Engineer: The target is a YCII-related domain-containing protein from Alphaproteobacteria: MHYALLIHEPEAESYPDGESGQAWLDILAAHTAYGQEMGAAGVFVGGAGLKRTDAATTVRVTPQGRTVHDGPYAETREQLGGLYMIDVPDLDAAIEWAKKLPIARTGSIEIRPMLPPPPQG

The starting binder is this antibody Fv: VH: EVQLVESGAEVKKPGSSVKVSCKASGGTFGSFLISWVRQAPGQGLEWMGGIFSFFDYTNYAQKFQGRVTITADRSTSTVYMELSGLRSEDTAVYYCARLAFIDKVFVMDLWGRGTLVTVSS VL: QSVLTQPPSASGTPGQRVTISCSGSSSNIGKIDAYWYQQLPGTAPKLLIYRDDERASGVPDRFSGSKSGTSASLAISGLRSEDEADYYCATQKPGSINEVFGGGTKLTVL

Modelled complex:
Amino acid sequence: MHYALLIHEPEAESYPDGESGQAWLDILAAHTAYGQEMGAAGVFVGGAGLKRTDAATTVRVTPQGRTVHDGPYAETREQLGGLYMIDVPDLDAAIEWAKKLPIARTGSIEIRPMLPPPPQG
Amino acid sequence: EVQLVESGAEVKKPGSSVKVSCKASGGTFGSFLISWVRQAPGQGLEWMGGIFSFFDYTNYAQKFQGRVTITADRSTSTVYMELSGLRSEDTAVYYCARLAFIDKVFVMDLWGRGTLVTVSS
Amino acid sequence: QSVLTQPPSASGTPGQRVTISCSGSSSNIGKIDAYWYQQLPGTAPKLLIYRDDERASGVPDRFSGSKSGTSASLAISGLRSEDEADYYCATQKPGSINEVFGGGTKLTVL
Repeated sequence: MHYALLIHEPEAESYPDGESGQAWLDILAAHTAYGQEMGAAGVFVGGAGLKRTDAATTVRVTPQGRTVHDGPYAETREQLGGLYMIDVPDLDAAIEWAKKLPIARTGSIEIRPMLPPPPQG
Repeated sequence: EVQLVESGAEVKKPGSSVKVSCKASGGTFGSFLISWVRQAPGQGLEWMGGIFSFFDYTNYAQKFQGRVTITADRSTSTVYMELSGLRSEDTAVYYCARLAFIDKVFVMDLWGRGTLVTVSS
Repeated sequence: QSVLTQPPSASGTPGQRVTISCSGSSSNIGKIDAYWYQQLPGTAPKLLIYRDDERASGVPDRFSGSKSGTSASLAISGLRSEDEADYYCATQKPGSINEVFGGGTKLTVL
């Protein structure tokens, strides 16, 4: 069964020196190791790290049409910084993987079951 | 198994640039970490820099900062190293190496065969 | 930032035990894991030892690594002619991709 692990961290507090700081280098290494562990266990489906919110662009859809805005969809305490997609037997297995997911300081890993693919699986 | 296939030998003039490729083949890639190490004739090994391909994030040895650029093309599983402002002392074999997470550490467990770059007038 | 010092050469006869040293400092070998690489003539380096004393996959048990204080050692027992190669020690900080190599030791087998 496929689950998304959505990674939320307070990016400014977690990475105070940005993408050139030691905290950033440490978390890149930790996630690389985590991804290799998932691959070895056969549970890795996909994933991506995301740039910080100052690189985000938002398209809003309203009855009046579509508009483009710089920045993330909302200002929040924790920001979406990346995701993994995994294939595990059940939610309990997904929780165990989420418990091992690298977080620099504080954060939340939201576990969301994925919709089945369009062709019958 | 996975192999790292480097591009062929090159002869370059002083002041020009060289771009060496390193293609991973024969395996599945979630995330991978590639380093570049060079060896001048009769000399030892010298680390130049590396890339966390999943994040498109690079770190360079101070000696090469400003002259080396490492990039990745995930669609072709290829990493590139470009060295600019070539001098005769840049004549060397250029290796790419994968770092894998084994027993809680990263190790260079897989090396390309090396690319000879000769800089002469 | 520390320099790793190896003897530039070593030699032995078939069947002997040979030891190659790697001298560092308290800031590297003294607290960071040591690695050993073999480079046969005309080939790429090959990992022999990681984490001071762990053999990489496929490495014969006649190769062994050890560390004492600020010095690491590679020992080769039952020396064979095919062991004639350059040997490099190295250190790598955990969580870093920055590797520091020793100057290398050319091993000659008589």

Where do they meet?

Analyst: Heavy F52, F54, F55 and Y57 in CDR-H2 cover a target patch that includes helical W24, L28 and H31 and strand residues G47 to G49. Heavy CDR-H3 lies against helical target A29, T32, A33 and Q36. Numbering is sequential along each chain. Every structure and outcome here reflects a prediction model's view of the interface, not a lab result.

Engineer: Any binding penalty from heavy F55→V?

Analyst: Yes, a predicted penalty. The phenylalanine rests against target L28, H31 and G49, whereas the valine design has no reliable placement. Valine is probably too short to span helix and strand.

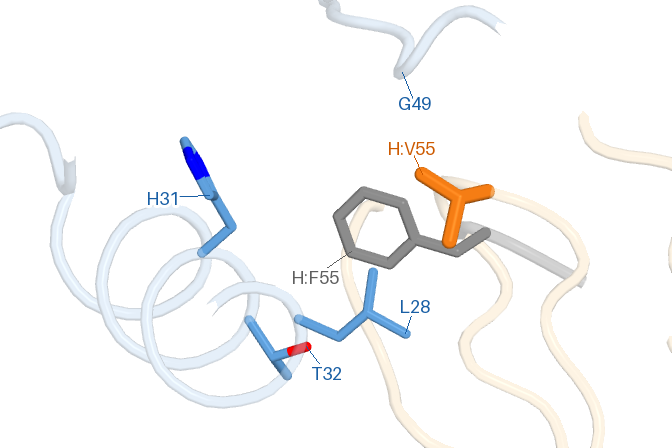
Heavy F55→V beside target L28, H31, T32 and G49, with the old side chain gray, the new one orange and target residues blue. Throughout, dashed lines are the polar contacts of just the one model drawn; the text follows the consensus of the predictions, so the two can differ.

Engineer: Does heavy F52→V bind less or more avidly than the running best?

Analyst: Less avidly, by prediction. The ring leans on target L28, and with valine the binding arrangement becomes uncertain. Hydrophobicity without reach seems insufficient here.

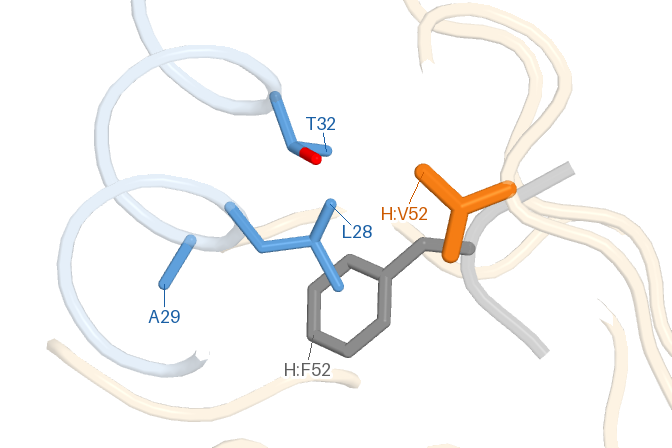
Heavy F52→V with target L28, A29 and T32.

Engineer: What's light G95→D likely to do to binding?

Analyst: Likely diminish it, the model says. This CDR-L3 glycine only grazes target L25 and A29, and the variant cannot be placed with confidence. Aspartate may crowd the interface edge or restrict the loop.

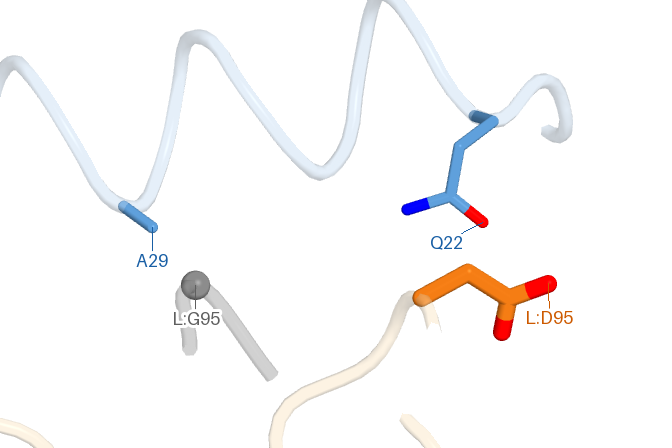
Light G95→D, laid onto the earlier design's pose, with target Q22 and A29.

Engineer: Are heavy G30→A, S31→G and F55→P together tolerated without loss of affinity?

Analyst: No, predicted affinity is lost. In CDR-H1, heavy G30 brushes target F44, and heavy S31 brushes target T32 and Q36. The new contacts are uncertain. Losing the heavy F55 ring is a plausible cause, but all three replacements can alter backbone flexibility. The start remains the running best.

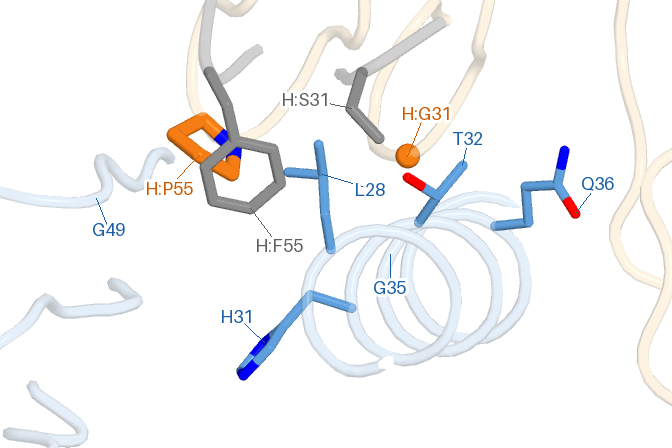
Heavy F55→P and S31→G with target L28, H31, T32, G35, Q36 and G49.

Engineer: Does heavy S31→L make this a weaker binder?

Analyst: Not weaker; predicted stronger, in fact. Where serine skimmed the surface, leucine settles against target G35 and F44, probably filling a hydrophobic space. Heavy F52 also gains target H31, heavy F54 gains target G49, and heavy F101 gains target T32, although heavy Y57 loses its hydrogen bond to the target E19 backbone. This becomes the running best.

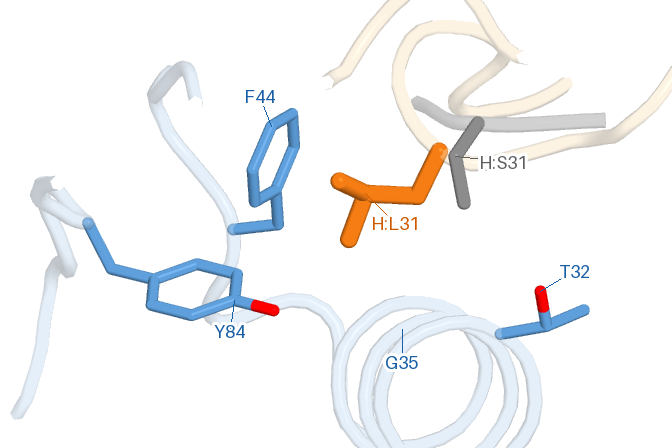
Heavy S31→L with target T32, G35, F44 and Y84.

Engineer: Any binding penalty from heavy F52→E?

Analyst: Yes, a large computed penalty. The ring now sits against target L28, H31 and T32, while glutamate yields no dependable complex. It probably sacrifices that packing and adds the cost of burying a charge.

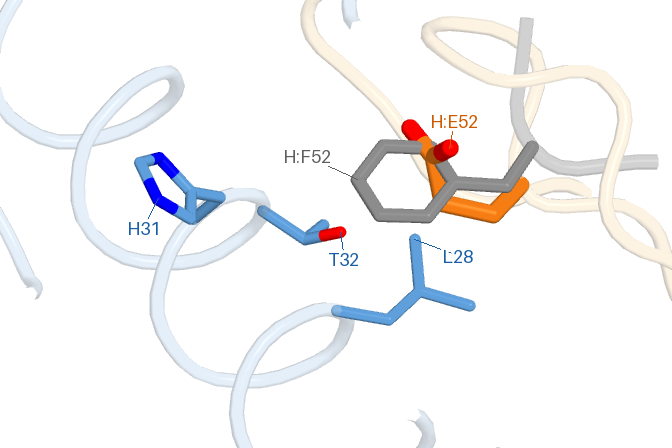
Heavy F52→E with target L28, H31 and T32.

Engineer: Does heavy L31→R bind less or more avidly?

Analyst: Far less avidly, as modelled. Leucine's fit against target G35 and F44 gives way to an uncertain arrangement. Since leucine outdoes both serine and arginine, this spot appears to prefer moderate, nonpolar bulk.

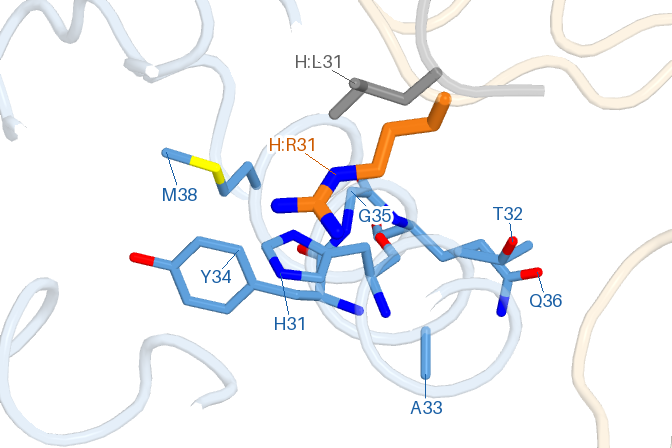
Heavy L31→R, laid onto the earlier design's pose, with target H31 through Q36 and M38.

Engineer: What are heavy F101→A, heavy I102→D and light A56→P likely to do?

Analyst: Likely nothing much to predicted binding. Heavy A101 keeps target A29 and T32 and adds A33, but loses the backbone hydrogen bond to target Q36. The other two positions make no lasting contact before or after. Salt bridges form from heavy D56 to target K51 and heavy K104 to target D26, while heavy F55 leaves target G49 and heavy F106 leaves target T32. Gains and losses may cancel, and these replacements are not kept.

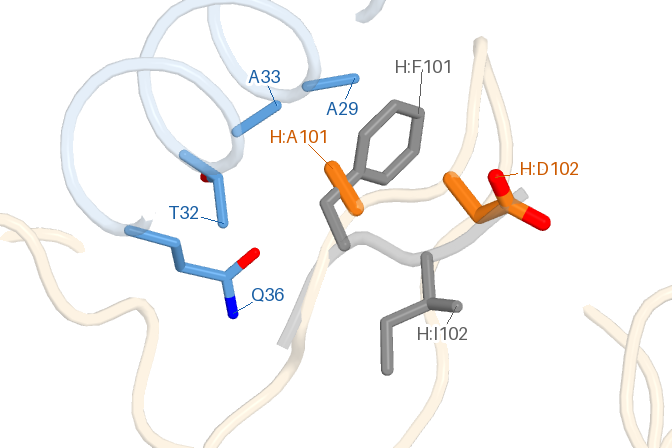
Heavy F101→A and I102→D with target A29, T32, A33 and Q36.

Engineer: Are heavy F55→W, Y57→S and F106→R tolerated without loss of affinity?

Analyst: No, expected affinity falls sharply. In the running best, heavy F55 meets target W24, L28, H31 and G49, heavy Y57 meets target L28, and heavy F106 meets target A29 and T32. The variant's placement is unreliable. Tryptophan may be too bulky, serine too small or arginine too polar; their effects cannot be separated.

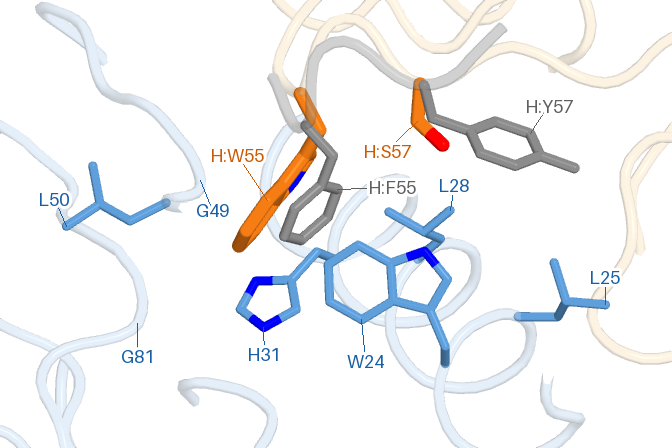
Heavy F55→W and Y57→S with target residues including W24, L25, L28, H31 and G49.

Engineer: Do heavy F52→L, F55→L and F101→V make a weaker binder?

Analyst: Yes, weaker in the prediction, and it sits differently. Heavy L52 merely grazes target T32, heavy L55 moves to target F44, and heavy V101 meets target A29 and A33 without the hydrogen bond to Q36. The rings may help set the orientation, though no single replacement can be blamed.

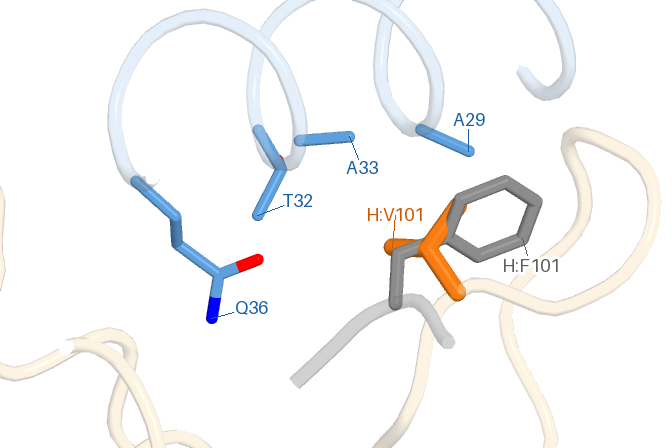
Heavy F101→V with target A29, T32, A33 and Q36.

Engineer: Any binding penalty from heavy F54→D?

Analyst: Yes, a modelled penalty. Heavy F54 covers target G47, A48, G49 and Y84, and its backbone hydrogen-bonds to that of target G49. The aspartate design finds no convincing fit. Those small strand residues probably offer a flat surface better suited to a ring than a charge.

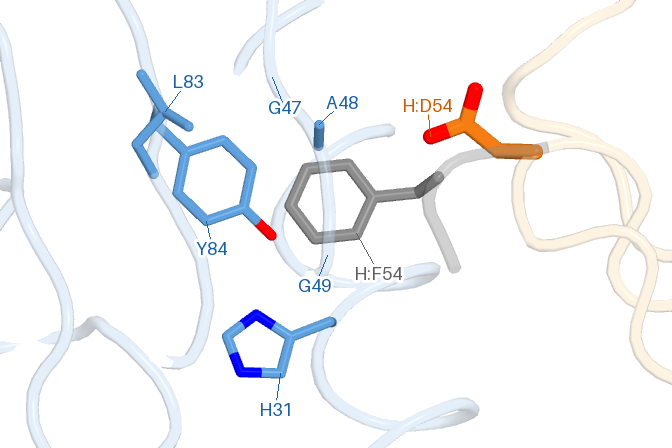
Heavy F54→D with target H31, G47, A48, G49, L83 and Y84.

Engineer: With heavy A100→I, heavy F101→A and light D52→N, does it bind less or more avidly?

Analyst: More avidly, by prediction, and all three carry forward. Heavy I100 presses against target Q36, which alanine scarcely reached. Heavy A101 keeps only target A29, heavy F106 loses target T32, and light position 52 still has no steady contact. The salt bridges to target K51 and D26 reappear. Those bridges and heavy F101→A also occur in the design that ties, so isoleucine's added packing is a plausible contributor, though it is not isolated.

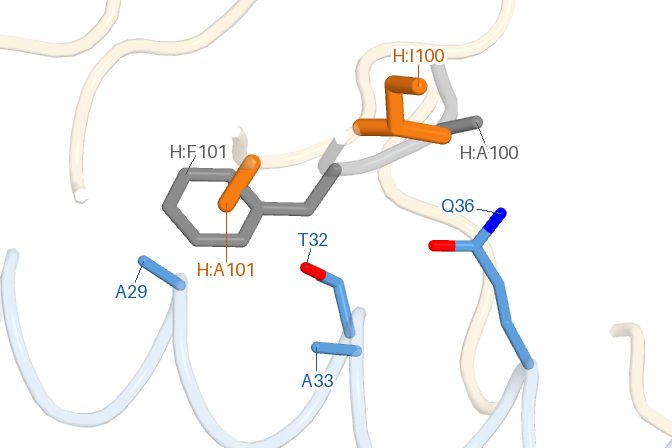
Heavy F101→A and A100→I with target A29, T32, A33 and Q36.

Engineer: What are heavy S53→I, heavy M108→I and light E99→A likely to do?

Analyst: Likely enhance binding greatly, the model says, making this the running best. None of these positions steadily touches the target before or after, so direct contacts don't explain it. Heavy A101 regains target T32 and the backbone hydrogen bond to target Q36, while the salt bridges disappear. The replacements may help shape the loops.

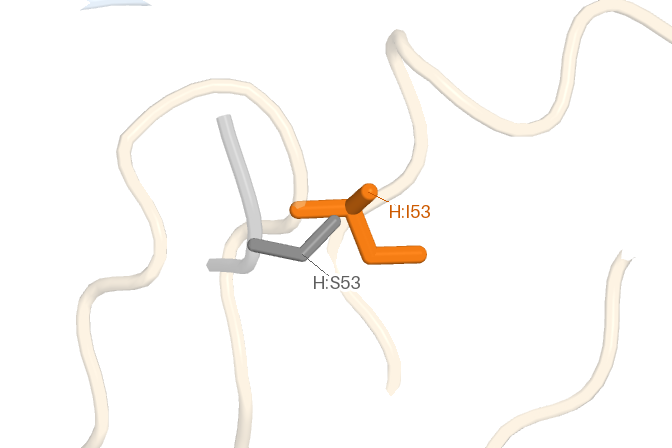
Heavy S53→I, with no target residue close enough to be drawn.

Engineer: Are heavy L99→I, light E54→K and light I97→T tolerated without loss of affinity?

Analyst: No, computed affinity drops. Before and after, heavy position 99 skims target T32, light position 97 skims target L25 and L28, and light position 54 makes no consistent contact. The contacts leave this loss unexplained.

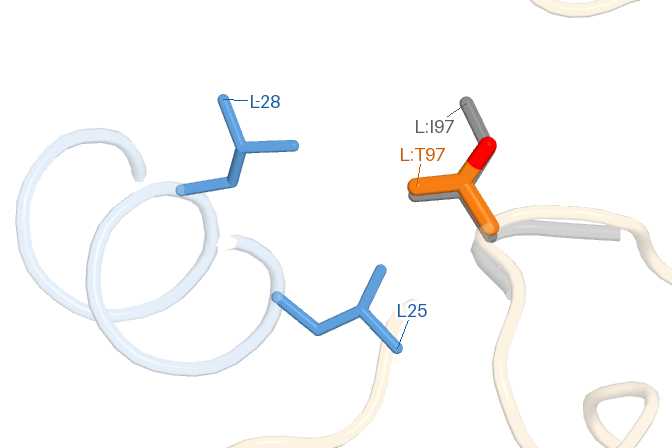
Light I97→T with target L25 and L28.

Engineer: Which design is best overall?

Analyst: The one carrying heavy S31→L, S53→I, A100→I, F101→A and M108→I, with light D52→N and E99→A. It is predicted to bind far better than the start, with a confidently modelled interface: VH: EVQLVESGAEVKKPGSSVKVSCKASGGTFGLFLISWVRQAPGQGLEWMGGIFIFFDYTNYAQKFQGRVTITADRSTSTVYMELSGLRSEDTAVYYCARLIAIDKVFVIDLWGRGTLVTVSS VL: QSVLTQPPSASGTPGQRVTISCSGSSSNIGKIDAYWYQQLPGTAPKLLIYRNDERASGVPDRFSGSKSGTSASLAISGLRSEDEADYYCATQKPGSINAVFGGGTKLTVL

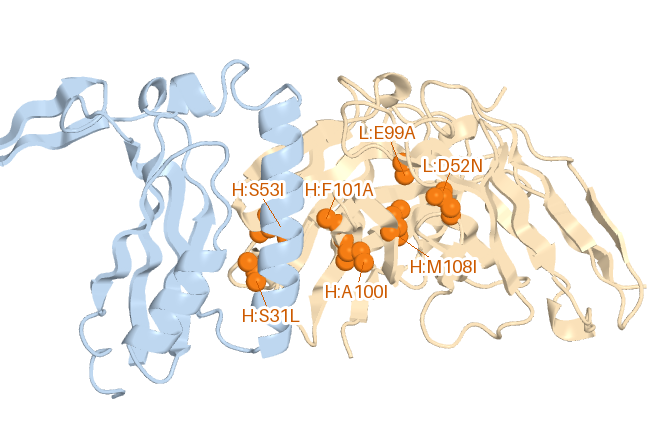
The whole final complex, target pale blue and binder pale orange, with side chains that differ from the start as orange spheres.

Engineer: What does this target want from a binder?

Analyst: The predictions favor a largely hydrophobic heavy-chain surface. Its core is phenylalanine at heavy 52 and 55 against target L28 and H31, and at heavy 54 over the target strand around G49. Heavy L31 supplies nonpolar bulk at target G35 and F44, while aromatic heavy Y57 and F106 flank target L28. Heavy I100 packs against target Q36, and heavy 101 can be small, since its backbone provides the hydrogen bond.

Replacements outside the contact surface can matter too, while the salt bridges appear dispensable. The predictions argue against charge at heavy 31, 52 or 54, aspartate at light 95, and trading the CDR-H2 rings for smaller side chains.